Mutating a minibinder against a bacterial histidine kinase

A tyrosine sits among the many charged side chains of a target helix, offering a binder both a ring to lean on and a hydroxyl for hydrogen bonding. The target is a histidine kinase from Acetobacteraceae, possibly just one domain of it, and the binder is an 82-residue minibinder. All structures and outcomes here are predictions, with no measured affinities behind them.

Target sequence: MTDTAASDFSAESIRNLLGRKRQEKEEERRLYEAKMKAERDKLRAAFMEREVQPEAIERVAAVVWKAIEAGDKEALLFRFPSDWLPDQGRSITNHESNWHAHLDGFAKRAYDYYERELEPRGFQLRVQILDWPGGMPGDVGFFIQWKHSEEL

Starting binder: SPERKERRRRELIRFLKLIVQFVYFFDPDDEFILSALSFAIENFPEHGGDFEKAIEDIPDPEERARFQKLYQKALEEYRRSQ

The two are predicted to dock like this:
């Protein structure tokens, strides 16, 4: 590290130091963004490949009972970035009746599981955009609901 | 800047929620979970309380304990590398 000895103390040397510090910050930012993208790409690949596990009903039950103990009427099952869908979540954002036709990856398999295993048990599924970073759709959330038949 | 630090904090918490929520319908192996937790710790050691809070929100107690164990392992590995 260059110290503050009098021979090195000048406006020009200070400007050069500040320029190097700025470049170091920009490189750190780029490295952070590249690592974050790499980790999110691993999760996206898992989302595209992973199946619903045979134990899913037990896990849904645990989530539901915890929500009931809290006095809630629905529970978040999972969330994922809307840009992992082919329509970037547009059909969900616009409340289109065919939104489920635009599902892909784990979200599609989870919806198919819901229709096969949860809907016949009287549950309902609700989807929603959970946040709006920079004014754009963020994550999609899948919620399991146990509404009374009269509320349907 | 404070705004950039807060944005990175929010991005990291969203990332941890994605990792945790795979537990509901996935069963990712410990190496996958450990890798993701190690990345988070290495890049944001000052946000350890936020990671612990995200893990505490896991509804399944067996999976919560599994993540807690893996988090402690990742934290120990990080501290040894200091």
């Amino acid at each position: 590290m260059t110290d503050t000895a009098a021979s090195d103390f000048s406006a020009e040397s200070i400007r050069n130091l500040l320029g190097r510090k700025r470049q170091e910050k920009e490189e750190e930012r780029r490295l952070y963004e590249a690592k974050m993208k790499a980790e999110r790409d691993k999760l996206r690949a898992a989302f595209m490949e992973r199946e619903v596990q045979p134990e899913a009903i037990e896990r849904v039950a645990a989530v539901v009972w915890k929500a009931i103990e809290a006095g809630d009427k629905e529970a978040l099952l999972f969330r994922f970035p809307s840009d992992w869908l082919p329509d970037q979540g547009r059909s969900i954002t616009n409340h289109e009746s065919n939104w489920h036709a635009h599902l892909d990856g784990f979200a599609k398999r989870a919806y198919d599981y819901y229709e096969r295993e949860l809907e016949p048990r009287g549950f309902q599924l609700r989807v929603q955009i959970l946040d709006w970073p920079g004014g754009m759709p963020g994550d999609v959330g899948f919620f399991i609901q146990w509404k009374h038949s009269e509320e349907l | 800047s404070p705004e950039r630090k807060e944005r990175r904090r929010r991005e990291l918490i969203r990332f941890l929620k994605l990792i945790v929520q795979f537990v509901y319908f996935f069963d990712p192996d410990d190496e996958f979970i450990l890798s993701a937790l190690s990345f988070a710790i290495e890049n944001f050691p000052e946000h350890g309380g936020d990671f612990e809070k995200a893990i505490e929100d896991i509804p399944d107690p067996e999976e919560r304990a599994r993540f807690q164990k893996l988090y402690q392992k990742a934290l120990e590995e990080y501290r040894r590398s200091q």

The binder's first helix runs from that tyrosine, target Tyr32, past target Met36 and Leu43 to a hydrophobic patch that includes Leu77 and Phe106. Its second helix faces target Lys35, Glu39 and Lys42. Mutations always refer to the binder, and each design is compared with the working design, the best found so far.

1. With p.Tyr24Leu, the design ranks lower than the starting binder. Tyr24, in the first helix, rests against target Val63, whereas the leucine variant cannot be placed on the target with confidence. Leucine is hydrophobic too, so the loss may reflect its shorter reach or missing hydroxyl. The starting binder remains the working design.

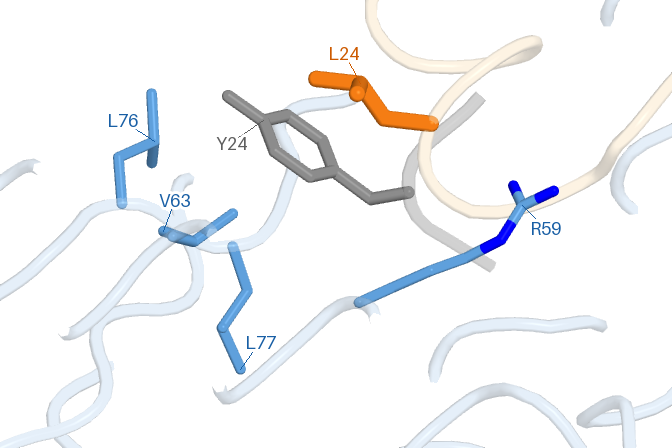
The p.Tyr24Leu site near target Arg59, Val63, Leu76 and Leu77, with the old side chain in gray, the new one in orange and target residues in blue. The close-ups each come from a single predicted structure, whose polar contacts are dashed; a bond that most other predictions lack is treated as absent in the text.

2. The mutation p.Ser35Met is predicted to destabilize the complex severely. Ser35, in the second helix, only grazes target Glu39 and Lys42, and with methionine no reliable binding mode emerges. A long, nonpolar side chain may fit poorly beside these charges, so a light contact need not mean spare room. Serine stays.

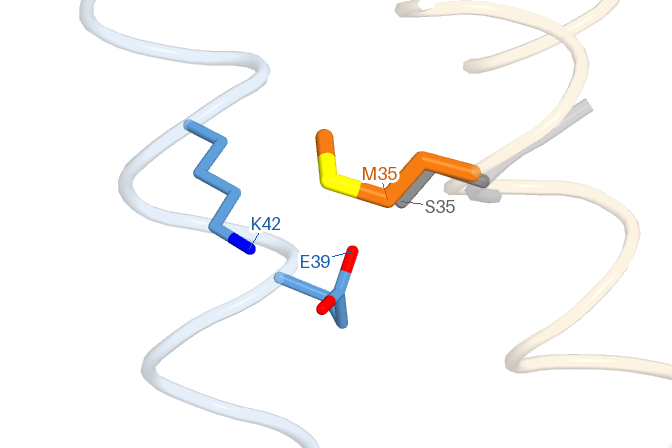
Binder p.Ser35Met beside target Glu39 and Lys42.

3. A design combining p.Phe39Tyr and p.Asp57Thr ranks far lower. Binder Phe39, in the second helix, lies against target Lys35, Met36 and Glu39, while Asp57, in the third, just brushes target Lys66. The double mutant's placement is too uncertain to read new contacts from, and this design alone cannot say which mutation is responsible. Both are dropped.

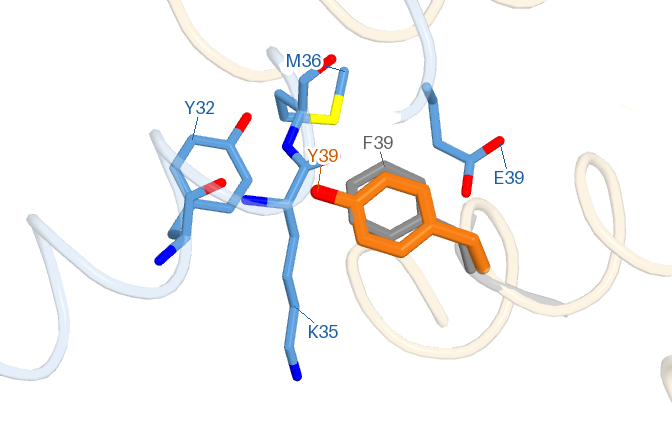
Binder p.Phe39Tyr with target Tyr32, Lys35, Met36 and Glu39.

4. Introducing p.Glu42Phe gives a design predicted to bind much more weakly. Glu42, in the binder's second helix, forms a salt bridge with target Lys35. Phenylalanine cannot pair with that charge, and the model no longer settles on a dependable complex. The lost pairing is a likely cause, though the ring's bulk could contribute. Glutamate is retained.

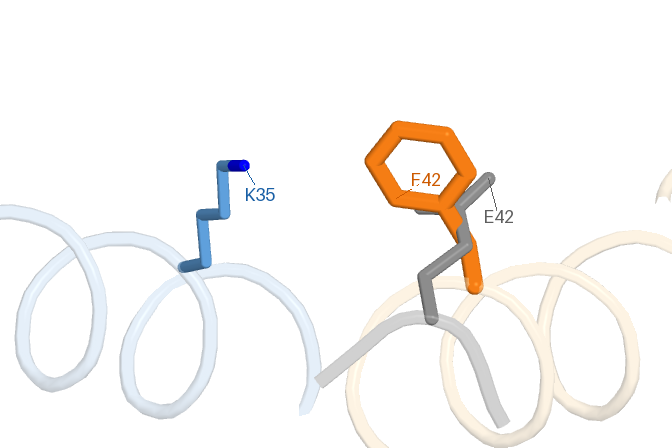
Binder p.Glu42Phe opposite target Lys35.

5. Together, p.Phe26Tyr and p.Phe39Arg rank lower. At the end of the first helix, Phe26 contacts target Ala46, Arg50 and Phe106 and has a backbone hydrogen bond with Gln53. Tyrosine loses Ala46 and makes its backbone bond with Arg50 instead. Binder Arg39 forms a salt bridge with target Glu39, but gives up the old ring's packing on Lys35 and Met36 and approaches the like-charged Lys42.

Binder Asn43 and Phe44 pick up contacts on that target helix, while binder Glu11 loses its hydrogen bond to target Tyr32. The new polar interactions apparently fail to repay the losses, although the two mutations cannot be judged separately. Neither is kept.

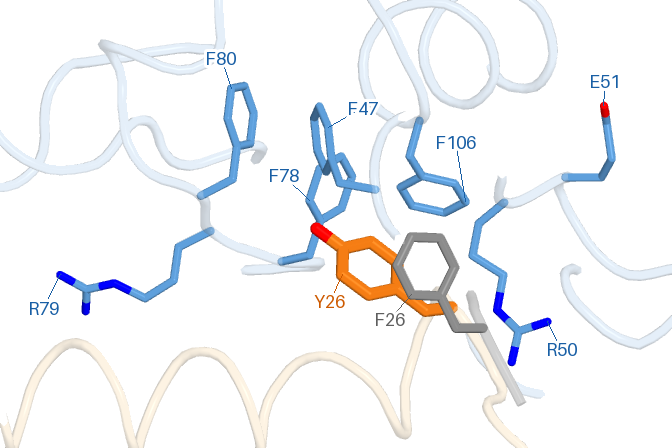
Binder p.Phe26Tyr among target residues including Phe47, Arg50, Phe78 and Phe106.

6. The pair p.Tyr24Phe and p.Pro59Arg is predicted to destabilize the complex. Phe24 keeps the tyrosine's contact with target Val63 and adds packing and a backbone hydrogen bond with target Arg59. In a binder loop, Pro59 rests on target Val63 and Lys66; arginine trades this for a salt bridge with target Asp72. Binder Glu63 also loses its salt bridge to target Arg59. The cost could come from the missing hydroxyl, a loosened loop or both, and the working design is unchanged.

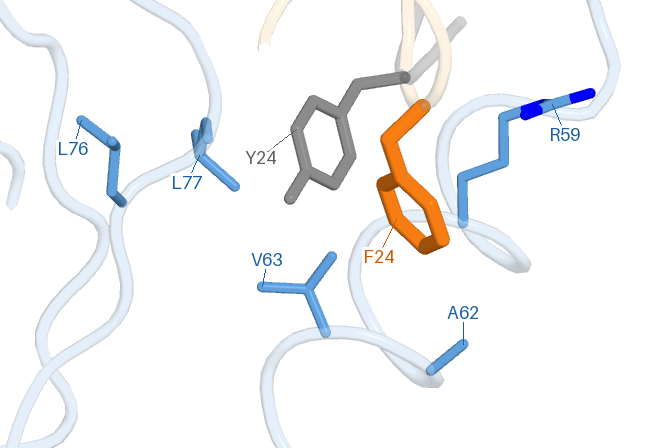
Binder p.Tyr24Phe near target Arg59, Ala62, Val63 and Leu77.

7. On its own, p.Phe39Tyr ranks far lower. As in design 3, the phenylalanine's packing on target Lys35, Met36 and Glu39 gives way to an unresolved binding mode, so this mutation is enough for a large loss without p.Asp57Thr. The added hydroxyl may not fit at the tip of the ring. Arginine, which still yields a modelled complex in design 5, can perhaps bend aside where a rigid ring cannot. Phe39 stays.

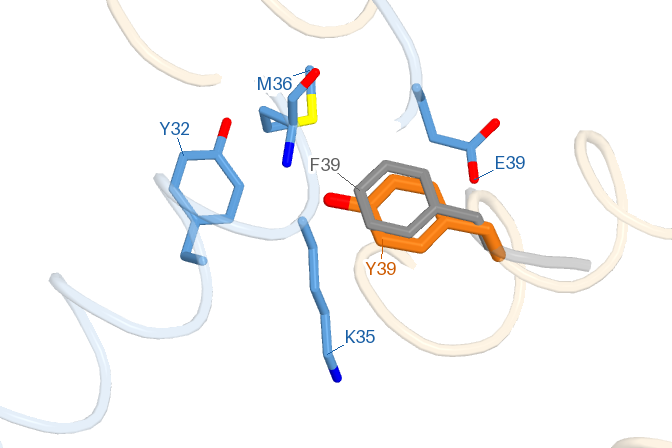
The single mutation p.Phe39Tyr against target Tyr32, Lys35, Met36 and Glu39.

8. With p.Phe44Tyr, the binder is predicted to bind more tightly. Phe44, in a loop, leans on target Tyr32, yet its replacement makes no persistent target contact. Instead, binder Arg8 gains a salt bridge with target Glu28, and binder Leu12 settles against Tyr32. The benefit therefore seems indirect, perhaps a better seating of the first helix. This becomes the working design.

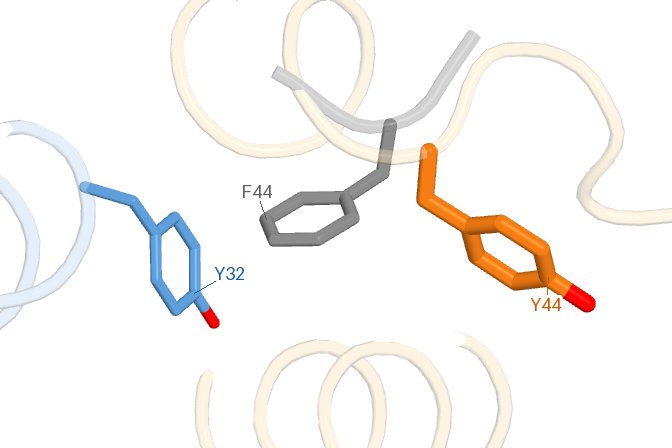
Binder p.Phe44Tyr near target Tyr32.

9. A design carrying p.Leu12Phe ranks far lower. Leu12, in the first helix, nestles against target Tyr32 and Met36, and the phenylalanine variant finds no convincing position on the target. Since both side chains are hydrophobic, size or shape is the probable problem. Leucine is kept.

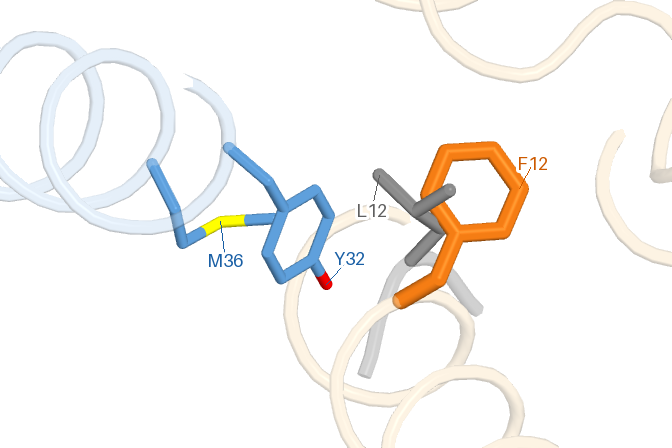
Binder p.Leu12Phe beside target Tyr32 and Met36.

10. Combining p.Phe25Trp with p.Asn43Glu is predicted to stabilize the complex. In the working design, Phe25 of the first helix contacts target Arg59, Leu77, Phe78 and Phe106. Tryptophan exchanges Phe78 for Val60 and hydrogen-bonds to the backbone of Leu77, something a phenylalanine side chain cannot do. In the second helix, Glu43 keeps the asparagine's contact with target Tyr32 and adds a salt bridge to target Lys35, though it lies near the like-charged Glu28.

Binder Gln21 also gains a hydrogen bond to the backbone of target Arg79, while binder Asp57 and Pro59 lose some contacts. Either mutation could account for the improvement, and both enter the working design.

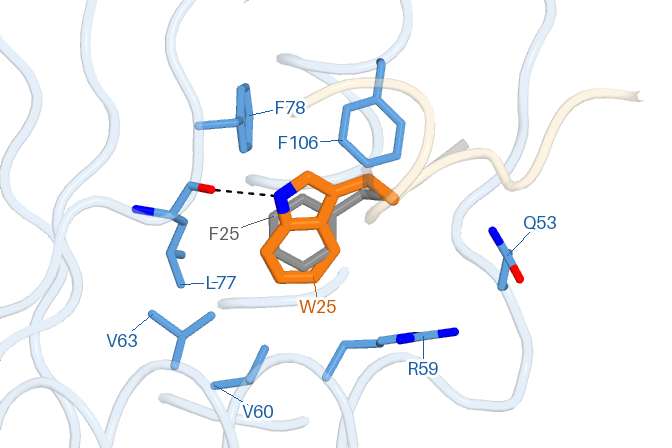
Binder p.Phe25Trp among target residues including Arg59, Val60, Leu77, Phe78 and Phe106.

11. Adding p.Ala36Arg gives a design that ranks higher. Ala36, in the second helix, scarcely reaches target Glu39, whereas arginine lies along it and forms a salt bridge. That pairing appears to outweigh the nearby positive charge of target Lys42. Unlike the arginine in design 5, this one reaches Glu39 without sacrificing an aromatic contact. Binder Arg4 also comes to rest on target Arg29, and the mutation is carried forward.

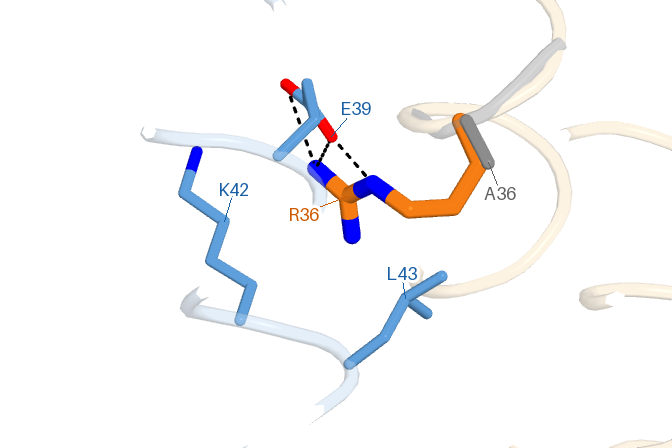
Binder p.Ala36Arg with target Glu39, Lys42 and Leu43.

12. The design with p.Glu11Met and p.Asp27Asn is predicted to bind more weakly. In the first helix, methionine replaces the glutamate's hydrogen bond to target Tyr32 with packing on Tyr32 and Met36, and binder Leu12 loses its hold on Tyr32. In the loop after that helix, Asp27 lightly touches target Gln53, but asparagine has no lasting contact, and the backbone bond between binder Phe26 and Gln53 disappears. Either disturbance may be to blame, and neither mutation is adopted.

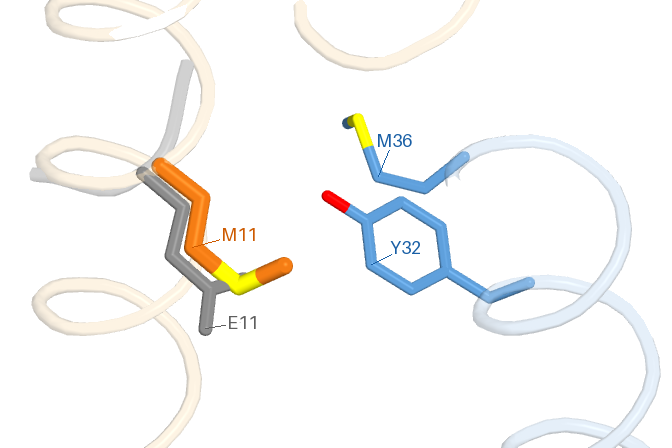
Binder p.Glu11Met beside target Tyr32 and Met36.

13. After p.Lys17Gln, the ranking is essentially unchanged. Neither the lysine nor the glutamine at this first-helix position keeps a consistent contact with the target, which probably explains why removing the charge matters so little. The working design keeps lysine.

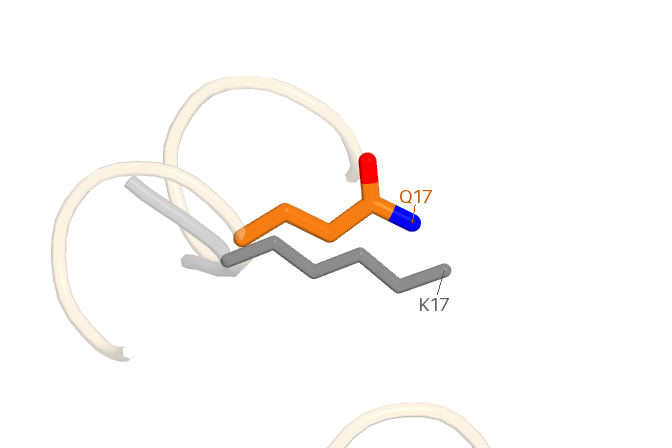
Binder p.Lys17Gln, with no target residue close enough to be drawn.

14. The p.Gln21Ser design ranks about level with the working design. Gln21, in the first helix, lies against target Phe78 and Arg79 and hydrogen-bonds to the Arg79 backbone. Serine preserves that bond and the Phe78 contact, while binder Lys17 takes over the packing on Arg79, despite their like charges. Other small gains and losses seem to cancel. A shorter polar residue is evidently tolerated, but glutamine stays.

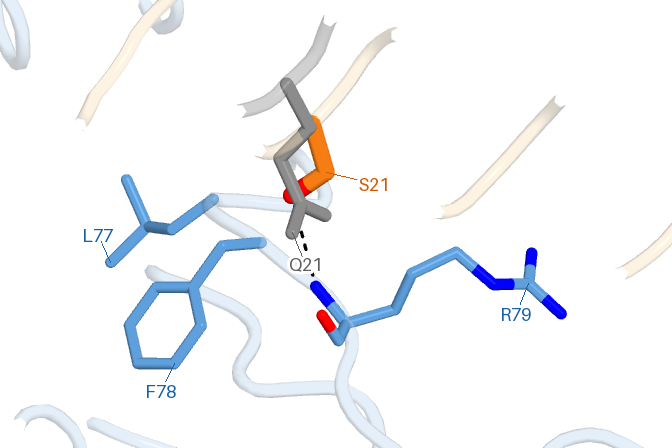
Binder p.Gln21Ser near target Leu77, Phe78 and Arg79.

15. The mutation p.Arg8Leu is predicted to destabilize the complex. Arg8, early in the first helix, both rests on target Tyr32 and forms a salt bridge with target Glu28. Leucine keeps only the packing, and the contacts of binder Leu12 with Tyr32 and of binder Phe26 with target Gln53 also go. The charge pair may help hold the helix in position, so arginine is retained.

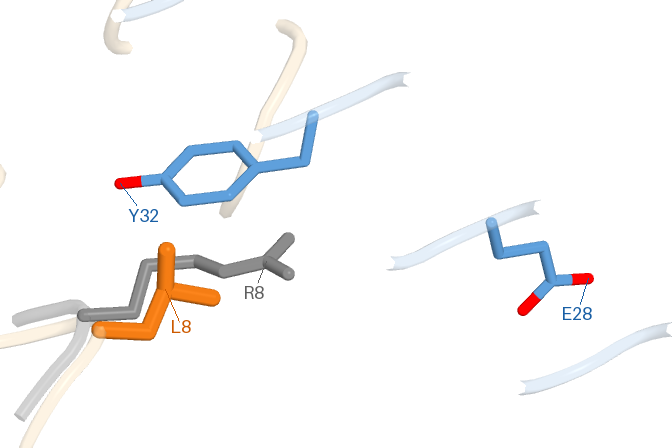
Binder p.Arg8Leu with target Glu28 and Tyr32.

16. Made together in the first helix, p.Arg4Trp and p.Phe15Lys rank lower. Trp4 removes the charge repulsion with target Arg29, still leans on it and also reaches target Tyr32. Lys15 touches target Met36, Glu39 and Leu43, as the phenylalanine does, and adds a salt bridge with Glu39. However, binder Leu12 lets go of Tyr32 and binder Leu18 of Leu43. Putting a charge among hydrophobic neighbors may be costly, but the tryptophan could equally be responsible. Both mutations are dropped.

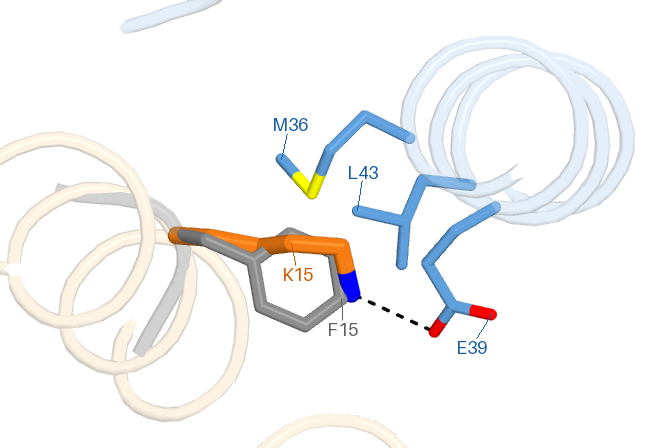
Binder p.Phe15Lys against target Met36, Glu39 and Leu43.

The best overall is design 11, which carries p.Phe25Trp, p.Ala36Arg, p.Asn43Glu and p.Phe44Tyr. It ranks far higher than the starting binder, and its interface is predicted with confidence.

Final binder: SPERKERRRRELIRFLKLIVQFVYWFDPDDEFILSRLSFAIEEYPEHGGDFEKAIEDIPDPEERARFQKLYQKALEEYRRSQ

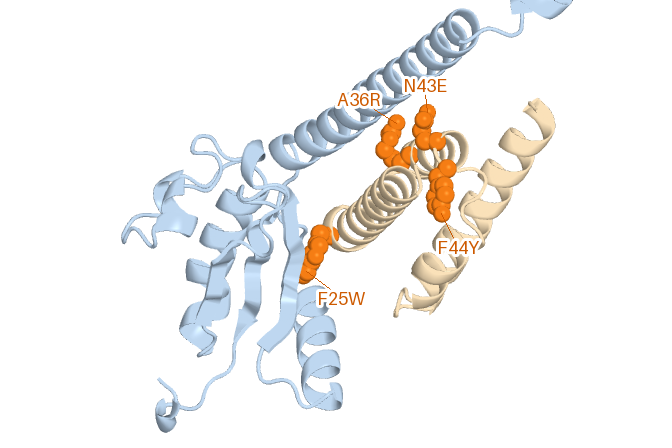
The whole final complex, with the target in pale blue, the binder in pale orange and side chains that differ from the start as orange spheres.

The predictions favor a hydrophobic core with well-placed charges around it. Binder Leu12, Phe15, Leu18, Phe22, Phe32 and Phe39 cover the target helix from Tyr32 to Phe47, with leucine preferred over phenylalanine at position 12 and phenylalanine over tyrosine at 39. Aromatic residues at binder positions 24 to 26 engage the patch around target Arg59, Val63, Leu77 and Phe106. Around the core, binder Arg8 pairs with target Glu28, binder Arg36 with target Glu39, and binder Glu11 hydrogen-bonds to target Tyr32. Acidic side chains at binder 42 and 43 suit the neighborhood of target Lys35, although the support for Glu43 and Trp25 is shared. Binder Tyr44 seems to help indirectly, and positions 17 and 21 accept the polar replacements tried.

The predictions argue against extra bulk at binder positions 12, 35 and 39, and against hydrophobic replacements for the charges at 8 and 42. They also suggest caution in trading existing packing for a salt bridge: the clearest gain from a new charge comes where the old side chain contributes almost nothing.